# Mutating a nanobody against a phage ssDNA binding protein

The target is an ssDNA binding protein from Caudoviricetes.

Target sequence: MKQSRASRHTRVFDKLNPNWNDRERWRNAMFVQGAEDAANHILQTRGYISLNEALKLLGFEKDRFGDMVGWVRDSEDGVGYIEFGVWANGFPEGRDWIRGKVAFKALYFNVDRSDTPLPTRIRKMKEEGKL

Starting nanobody, numbered sequentially along the chain: QVQLVETGGGLVQPGGSLRLSCTASGFTFSDFEMNWVRQAPGKGLEWLSGISGSTGRTYYVDSVKGRFTISRDNAKNTLYLQMNSLQPDDTAVYFCARVGFDLGPTITYRIYWGQGTQVTVSS

The two are predicted to dock like this:
Amino acid sequence: MKQSRASRHTRVFDKLNPNWNDRERWRNAMFVQGAEDAANHILQTRGYISLNEALKLLGFEKDRFGDMVGWVRDSEDGVGYIEFGVWANGFPEGRDWIRGKVAFKALYFNVDRSDTPLPTRIRKMKEEGKL
Amino acid sequence: QVQLVETGGGLVQPGGSLRLSCTASGFTFSDFEMNWVRQAPGKGLEWLSGISGSTGRTYYVDSVKGRFTISRDNAKNTLYLQMNSLQPDDTAVYFCARVGFDLGPTITYRIYWGQGTQVTVSS
Repeated sequence: MKQSRASRHTRVFDKLNPNWNDRERWRNAMFVQGAEDAANHILQTRGYISLNEALKLLGFEKDRFGDMVGWVRDSEDGVGYIEFGVWANGFPEGRDWIRGKVAFKALYFNVDRSDTPLPTRIRKMKEEGKL
Repeated sequence: QVQLVETGGGLVQPGGSLRLSCTASGFTFSDFEMNWVRQAPGKGLEWLSGISGSTGRTYYVDSVKGRFTISRDNAKNTLYLQMNSLQPDDTAVYFCARVGFDLGPTITYRIYWGQGTQVTVSS
């Protein structure tokens, strides 16, 4: 249970993903960066985004609990921006990824840390006029 | 409509330098990653360098690191590639590319290309 909860905030981008380009691997870092930028744009403009919405941009299947976690703009429980964790395993590993030298990339999502489900957080923000 | 126009190509002797420019229109330039890609005669596309829209970080393939420098001027909607120490193997058509998601009614990942500029390094 606890091990599967940790894995819900991590995904491996590789040849099993329909967006993976194995012939021109340098394109994969471009795609992932583009999705991160799009997710942040949605966060800034709409005010929130769920983990499942970010997963959809990347071409991953939904997480069972991914509608209940995510990000809100100006969150006290988060850093206020979205990262897919490209650099989480250190600078050399991230450079190999950017250069197209790897056959897979572990992504780590910095979803807000909150005990309150995302739908409830969104409702409260709307009631408070913050959305 | 998105338009990318490369200029600055030409004929140069080995060891020489060129600066390529890519003028962009039809989109908010600063929002997008911009890249340089080349195609040598009879070969496939080779990515050379990129520059992030969000962080400004620059990236290079090993074969051009130290010789080529990517930069951008967001006020002029222009991407640059400074190429030094050019060798015959650098002969190619050089393209700039805009990469990212179009956030319209349908969210779509797209790459837009310029028409390219020819660089020839004669030996």

Every structure and change in binding described here is a computed prediction, and none has been measured.

## Trial 1

Q: Would the variant with p.Ser54Thr and p.Tyr109Asp bind better or worse than the starting design?

A: Far worse, by prediction. In the starting binder, Ser54 in CDR2 grazes target Gln33 and Asp37, while Tyr109 in CDR3 rests against target Phe31. The variant cannot be placed reliably on the target. A charged aspartate is plausibly a poor partner for a phenyl ring, though the threonine may contribute too.

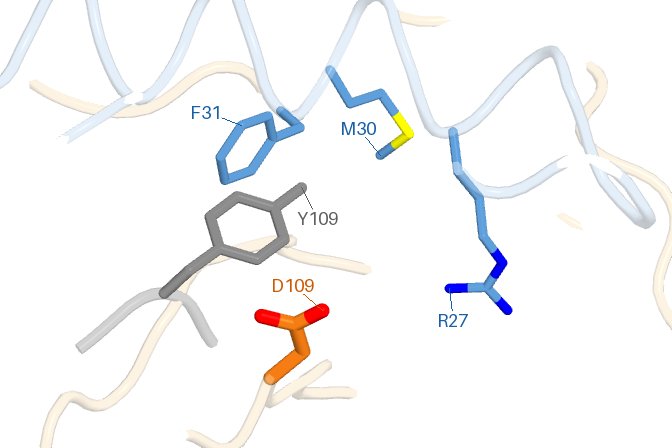
The p.Tyr109Asp mutation overlaid on the earlier pose, with the old side chain gray, the new one orange, and target Arg27, Met30 and Phe31 blue. These views use one predicted model apiece and draw its polar contacts as dashes; some don't hold up in repeat predictions, and the text doesn't count them.

## Trial 2

Q: Can p.Tyr59Phe with p.Phe101Ala be regarded as beneficial for engaging the target?

A: No, the pair is predicted to be highly detrimental. Binder Tyr59 in CDR2 lies against target Trp87 and Ile98, and Phe101 in CDR3 nestles among target Phe31, Gly34, Ala35, Ala38 and Leu57. No dependable pose emerges for the variant. Alanine would probably leave that hydrophobic pocket empty, while binder position 59 gives up only a hydroxyl.

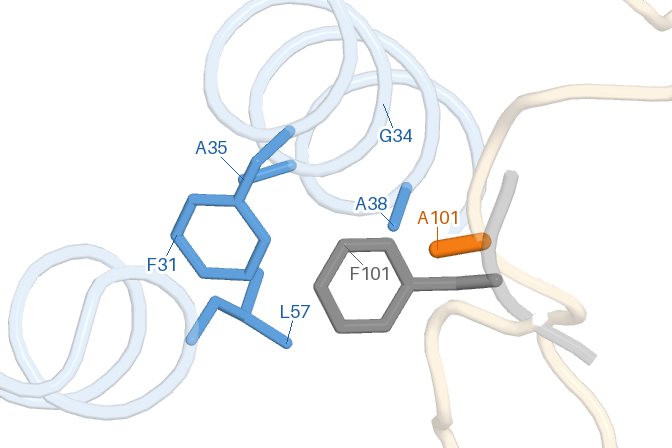
The p.Phe101Ala mutation overlaid on the earlier pose, among target Phe31, Gly34, Ala35, Ala38 and Leu57.

## Trial 3

Q: How do p.Ile107His and p.Tyr109Leu alter the way the binder recognises the target?

A: Predicted recognition worsens sharply. Before the change, these CDR3 residues meet nonpolar partners: Ile107 brushes target Ile42 and Leu57, and Tyr109 leans on target Phe31. Afterwards the binding position is uncertain. Histidine may be too polar here, and leucine may not reproduce the fit of a flat ring.

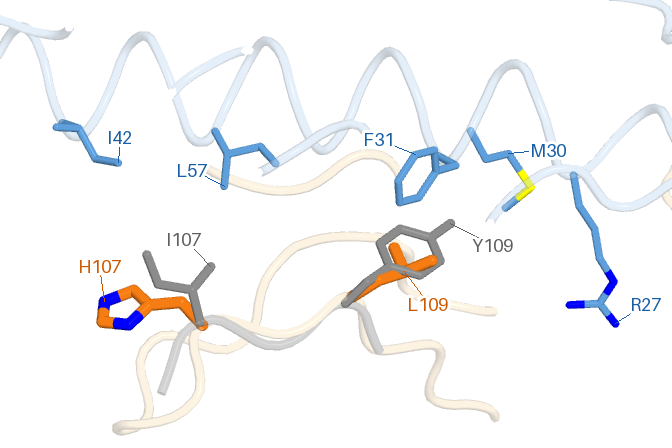
Mutations p.Tyr109Leu and p.Ile107His overlaid on the earlier pose, near target Phe31, Ile42 and Leu57.

## Trial 4

Q: Is the variant with p.Tyr59Phe and p.Val99Tyr a stronger binder?

A: No, it is predicted to be much weaker. Binder Val99 in CDR3 sits against target Met30, where a bulky tyrosine may not fit. Binder position 59 also loses its hydroxyl beside target Trp87 and Ile98. The variant has no trustworthy pose, and either mutation could be responsible.

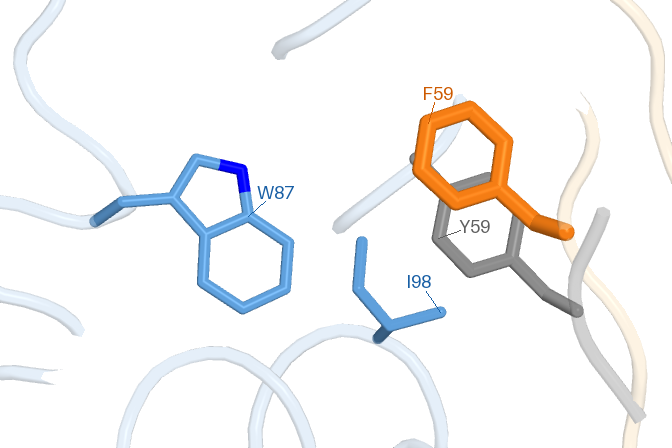
The p.Tyr59Phe mutation beside target Trp87 and Ile98.

## Trial 5

Q: Would the variant carrying p.Gly53Ala and p.Arg110Pro bind the target better or worse than the starting design?

A: Predicted binding is far worse. Neither binder Gly53 in CDR2 nor Arg110 in CDR3 keeps a steady contact with the target, so contacts do not explain why the variant finds no convincing pose. Proline restricts the backbone and might distort CDR3 next to binder Tyr109.

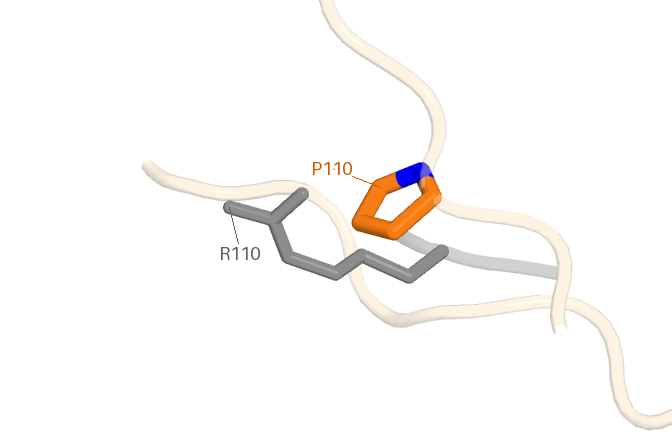
The p.Arg110Pro mutation overlaid on the earlier pose, with no target residue near enough to draw.

## Trial 6

Q: Do p.Arg57Ser and p.Tyr109Pro benefit engagement of the target?

A: No, they are computed to be very detrimental. Binder Arg57 in CDR2 originally skims target Trp87, and binder Tyr109 meets target Phe31. The variant has no reliable placement, perhaps because both side chains lose their reach and proline also constrains the loop.

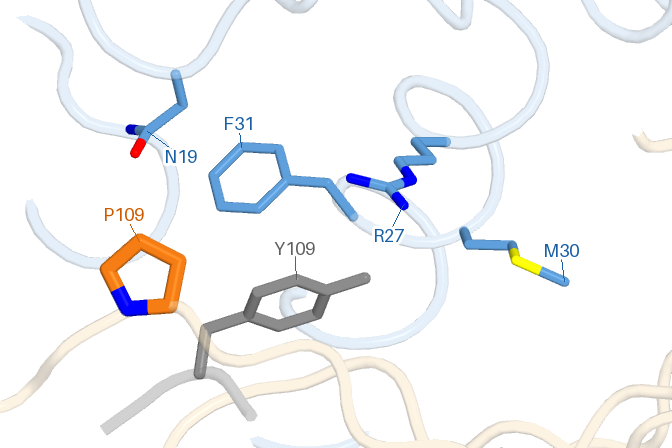
The p.Tyr109Pro mutation with target Asn19, Arg27, Met30 and Phe31.

## Trial 7

Q: How do p.Ser30Gly and p.Gly53Ala affect recognition of the target?

A: Predicted recognition improves. Binder position 30 in CDR1 has no lasting target contact before or after, while the new Ala53 in CDR2 just reaches target Asp37. So light a touch explains little, and altered loop flexibility may matter. The result also suggests that proline is the larger problem in trial 5. Both mutations carry forward into the best design so far.

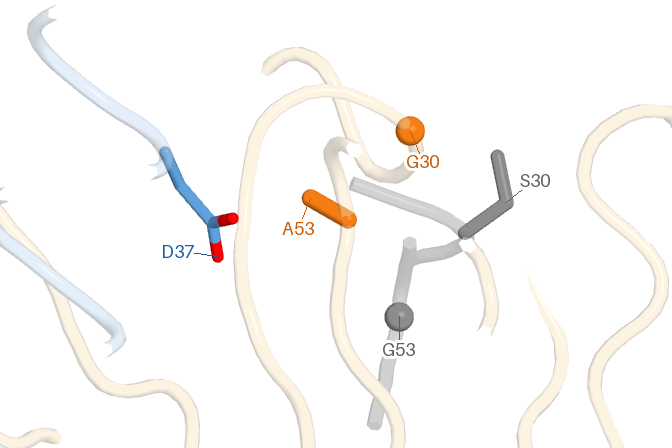
Mutations p.Gly53Ala and p.Ser30Gly, shown with target Asp37.

## Trial 8

Q: Does adding p.Phe32Tyr and p.Ser52Thr give a stronger binder?

A: No, the prediction is a weaker one. Binder position 32 in CDR1 makes no consistent target contact as either phenylalanine or tyrosine. Ser52 in CDR2 hydrogen-bonds to target Gln33, whereas threonine only presses against it. Losing that bond may be costly when nothing compensates.

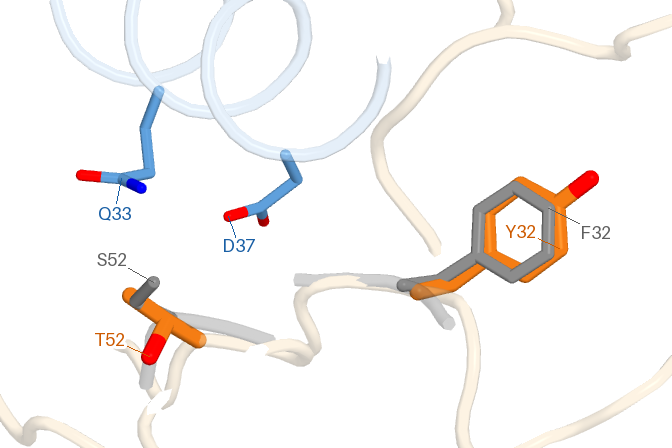
Mutations p.Ser52Thr and p.Phe32Tyr with target Gln33 and Asp37.

## Trial 9

Q: Would the variant with p.Asp31Ser and p.Arg57Ser bind better or worse than the best design so far?

A: It is expected to bind far worse. Binder Asp31 in CDR1 lightly touches target Asp37 and His41, and binder Arg57 grazes target Trp87. With both serines, no clear pose is found. These marginal contacts do not account for such a large drop.

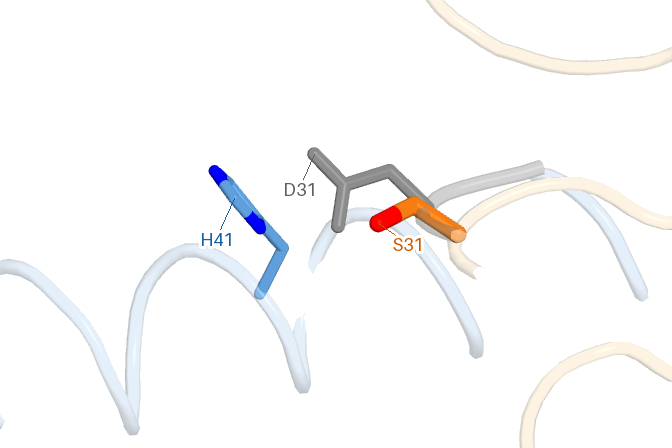
The p.Asp31Ser mutation near target His41.

## Trial 10

Q: Can p.Asp31Ser with p.Ser52Thr be counted as beneficial?

A: No, the modelled effect is detrimental. Binder position 31 loses its faint contact with target Asp37 and His41, and binder position 52 again trades its hydrogen bond to target Gln33 for simple packing. The resemblance to trial 8 points tentatively to that shared loss.

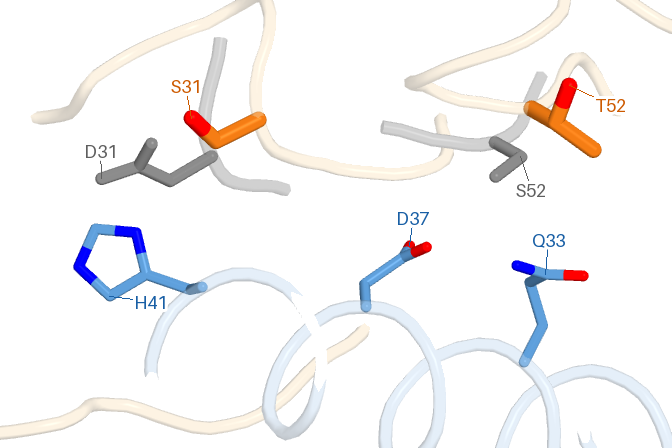
Mutations p.Ser52Thr and p.Asp31Ser with target Gln33, Asp37 and His41.

## Trial 11

Q: What do p.Ser52Thr and p.Tyr109Ser do to recognition?

A: Recognition is predicted to worsen greatly. In the best design so far, binder Ser52 bonds to target Gln33, and binder Tyr109 both lies against target Phe31 and hydrogen-bonds to its backbone. The variant cannot be positioned with confidence. Serine keeps a hydroxyl but is probably too short for either of the tyrosine's jobs.

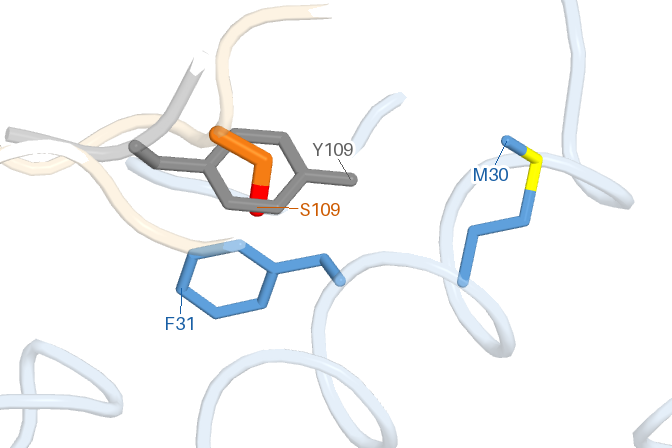
The p.Tyr109Ser mutation overlaid on the earlier pose, beside target Met30 and Phe31.

## Trial 12

Q: Is the binder stronger with p.Ser54His and p.Leu103His?

A: No, it is computed to be far weaker. In the best design so far, binder Ser54 hydrogen-bonds to target Asp37 through both side chain and backbone, and Leu103 in CDR3 rests on target His41. The variant has no well-defined pose. Histidine rings might crowd the close polar contact or fit poorly in the leucine's place.

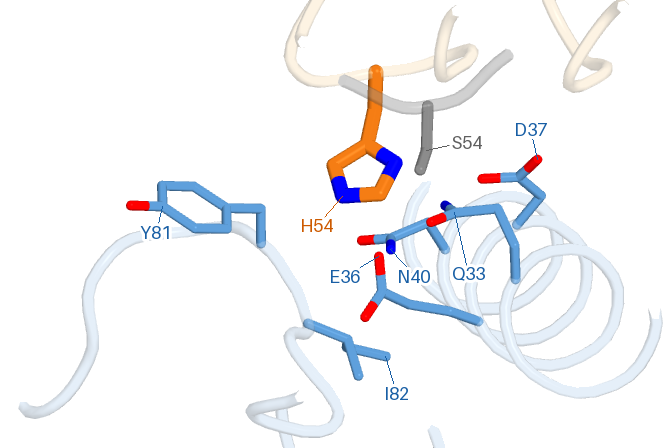
The p.Ser54His mutation among target Gln33, Glu36, Asp37, Asn40, Tyr81 and Ile82.

## Trial 13

Q: Would the variant with p.Thr55Glu and p.Tyr59Leu bind the target better or worse?

A: Worse than the best design so far, by prediction. Binder position 55 in CDR2 holds no steady contact either way. Binder Tyr59 spans target Trp87 and Ile98, but leucine keeps only Ile98, which suggests that a broad aromatic ring is better at reaching the tryptophan.

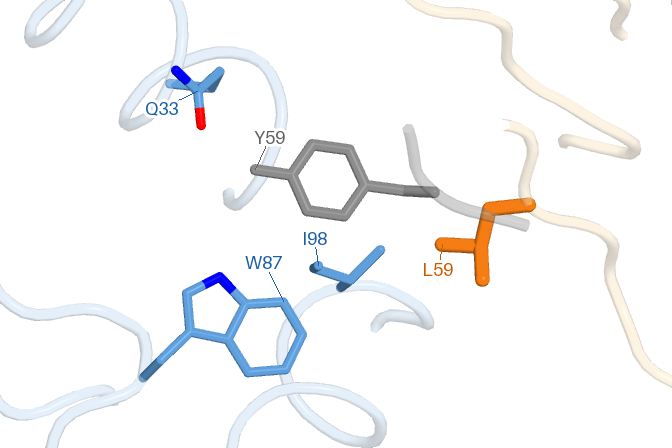
The p.Tyr59Leu mutation with target Gln33, Trp87 and Ile98.

## Trial 14

Q: Are p.Glu33Ile and p.Tyr109Ile beneficial for engaging the target?

A: No, they are predicted to be detrimental. Binder Glu33 in CDR1 touches target Gln33 and holds its negative charge near target Asp37. Isoleucine removes that repulsion and contacts both residues, plus target Trp87. Binder Ile109 meets target Phe31 and Gly34 but lacks the tyrosine's hydrogen bond.

The pose also shifts. Binder Trp47 moves from target Trp26 to Trp87, and binder Phe101 loses target Phe31 and Gly34. Those losses may outweigh new contacts from binder Asn35 to target Gln33 and from binder Leu45 to target Trp26.

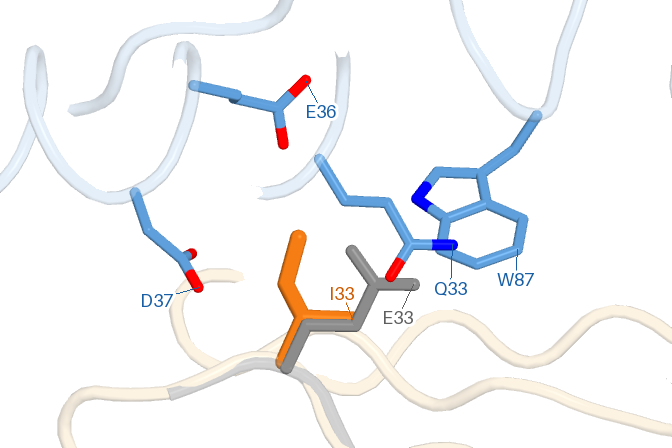
The p.Glu33Ile mutation, with the old binder overlaid on the new pose, near target Gln33, Glu36, Asp37 and Trp87.

## Trial 15

Q: How does recognition respond to p.Asp31Ala and p.Arg57Gly?

A: It worsens in the prediction. Binder Ala31 keeps the aspartate's glancing contacts with target Asp37 and His41, while binder Gly57 loses the arginine's light touch on target Trp87. The contacts change little, so a looser CDR2 may be part of the reason.

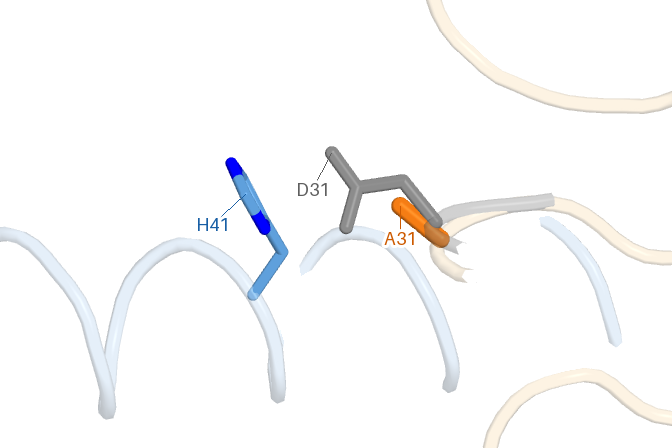
The p.Asp31Ala mutation near target His41.

## Trial 16

Q: Do p.Glu33Ser and p.Ser52Thr make a stronger binder?

A: Yes, predicted binding is far stronger. Binder Ser33 removes the like charge beside target Asp37, stays against target Gln33 and hydrogen-bonds to both, with a backbone bond to Asp37 as well. Binder Thr52 again gives up the serine's bond to target Gln33 for packing. Since earlier Thr52 variants fare worse, Ser33 is the likelier source of the gain, though it is never tested alone.

In the binder's framework, Leu45 gains target Trp26, Trp47 gains target Met30, and Glu46 replaces Asp62 in a salt bridge to target Arg99. Binder Tyr59 loses target Ile98, and binder Tyr109 loses its hydrogen bond. Both mutations carry forward into the best design so far.

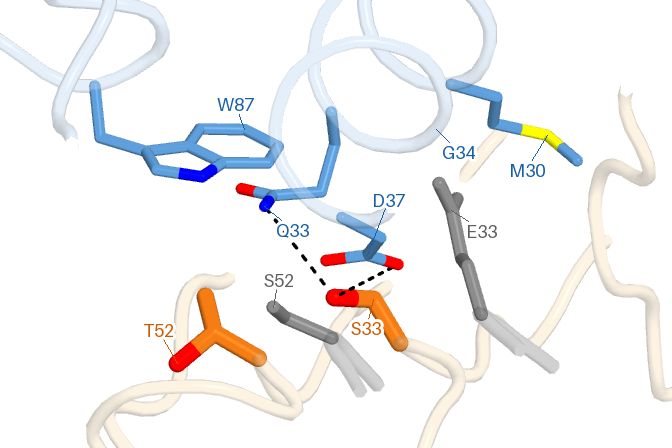
Mutations p.Glu33Ser and p.Ser52Thr with target Met30, Gln33, Gly34, Asp37 and Trp87.

## Trial 17

Q: Would the variant with p.Ser33His and p.Tyr59Trp bind better or worse than the best design so far?

A: Worse, as modelled. Binder His33 still bonds to target Asp37 but loses the hydrogen bond to target Gln33. Binder Trp59 keeps target Trp87 and exchanges Arg95 for Phe91 and Ile98. The salt bridge to target Arg99 returns to binder Asp62, while binder Trp47 and Thr52 lose target Trp87 and Gln33, respectively. Despite some new contacts, the larger side chains seem to disturb their neighbours' fit.

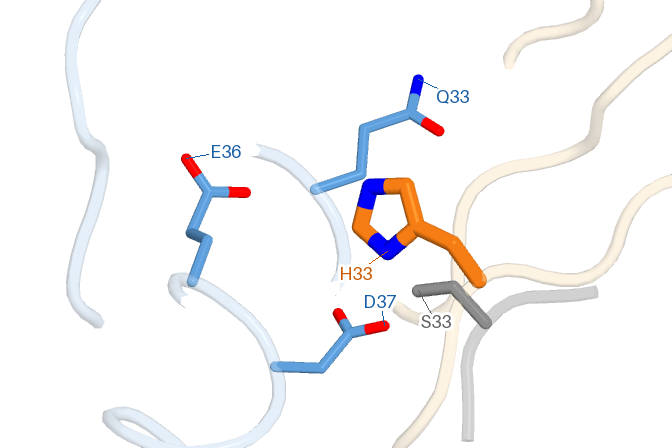
The p.Ser33His mutation beside target Gln33, Glu36 and Asp37.

## Trial 18

Q: Can p.Ser54Asp with p.Phe101Asn be regarded as beneficial?

A: No, the predicted effect is severely detrimental. Binder Asp54 gains a hydrogen bond to target Asn40, where serine only brushes Glu36 and Asn40. But binder Asn101 merely grazes target Gly34 and Ala38 in the pocket that phenylalanine fills. The bond from binder Ser33 to target Gln33 and the salt bridge from binder Glu46 also disappear. As in trial 2, an underfilled hydrophobic pocket is a likely cause.

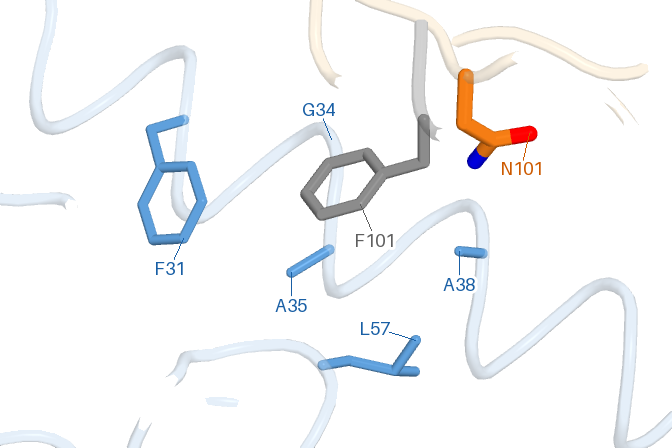
The p.Phe101Asn mutation among target Phe31, Gly34, Ala35, Ala38 and Leu57.

## What this target wants from a binder

The best design overall comes from trial 16. It carries p.Ser30Gly, p.Glu33Ser, p.Ser52Thr and p.Gly53Ala, has a confidently modelled interface, and is predicted to bind far better than the start.

Final sequence: QVQLVETGGGLVQPGGSLRLSCTASGFTFGDFSMNWVRQAPGKGLEWLSGITASTGRTYYVDSVKGRFTISRDNAKNTLYLQMNSLQPDDTAVYFCARVGFDLGPTITYRIYWGQGTQVTVSS

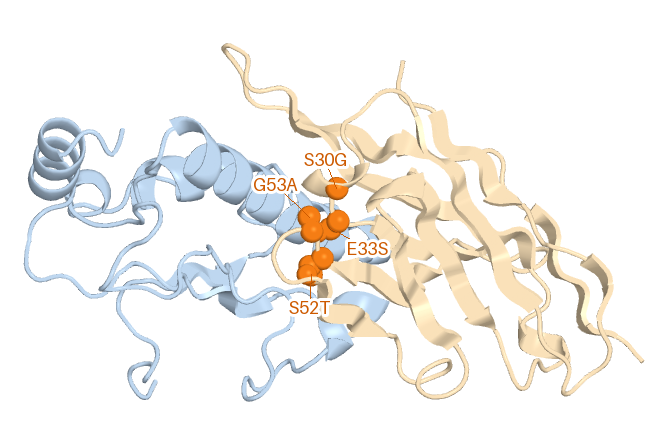
The final complex, with the target pale blue, the binder pale orange and the mutated side chains as orange spheres.

The predictions favor hydrophobic coverage of the target's helical stretch from Trp26 through Ala38. Binder Phe101 fills the pocket between that stretch and target Leu57, binder Tyr109 covers target Phe31, and the compact binder Val99 fits against target Met30 and Gly34. Framework residues Val37, Leu45 and Trp113 gather around target Trp26. Nearby, the binder's aromatic Trp47 and Tyr59 meet target Trp87, while binder Glu46 and Arg57 form salt bridges with target Arg99 and Glu83, respectively.

At target Gln33 and Asp37, on the helix's polar side, the predictions favor a small, neutral hydrogen-bonding residue such as binder Ser33. They disfavor a negative charge at that position, smaller replacements for binder Phe101 or Tyr109, and extra bulk at binder Val99. Because every mutation comes with a partner, these preferences at single positions remain inferences.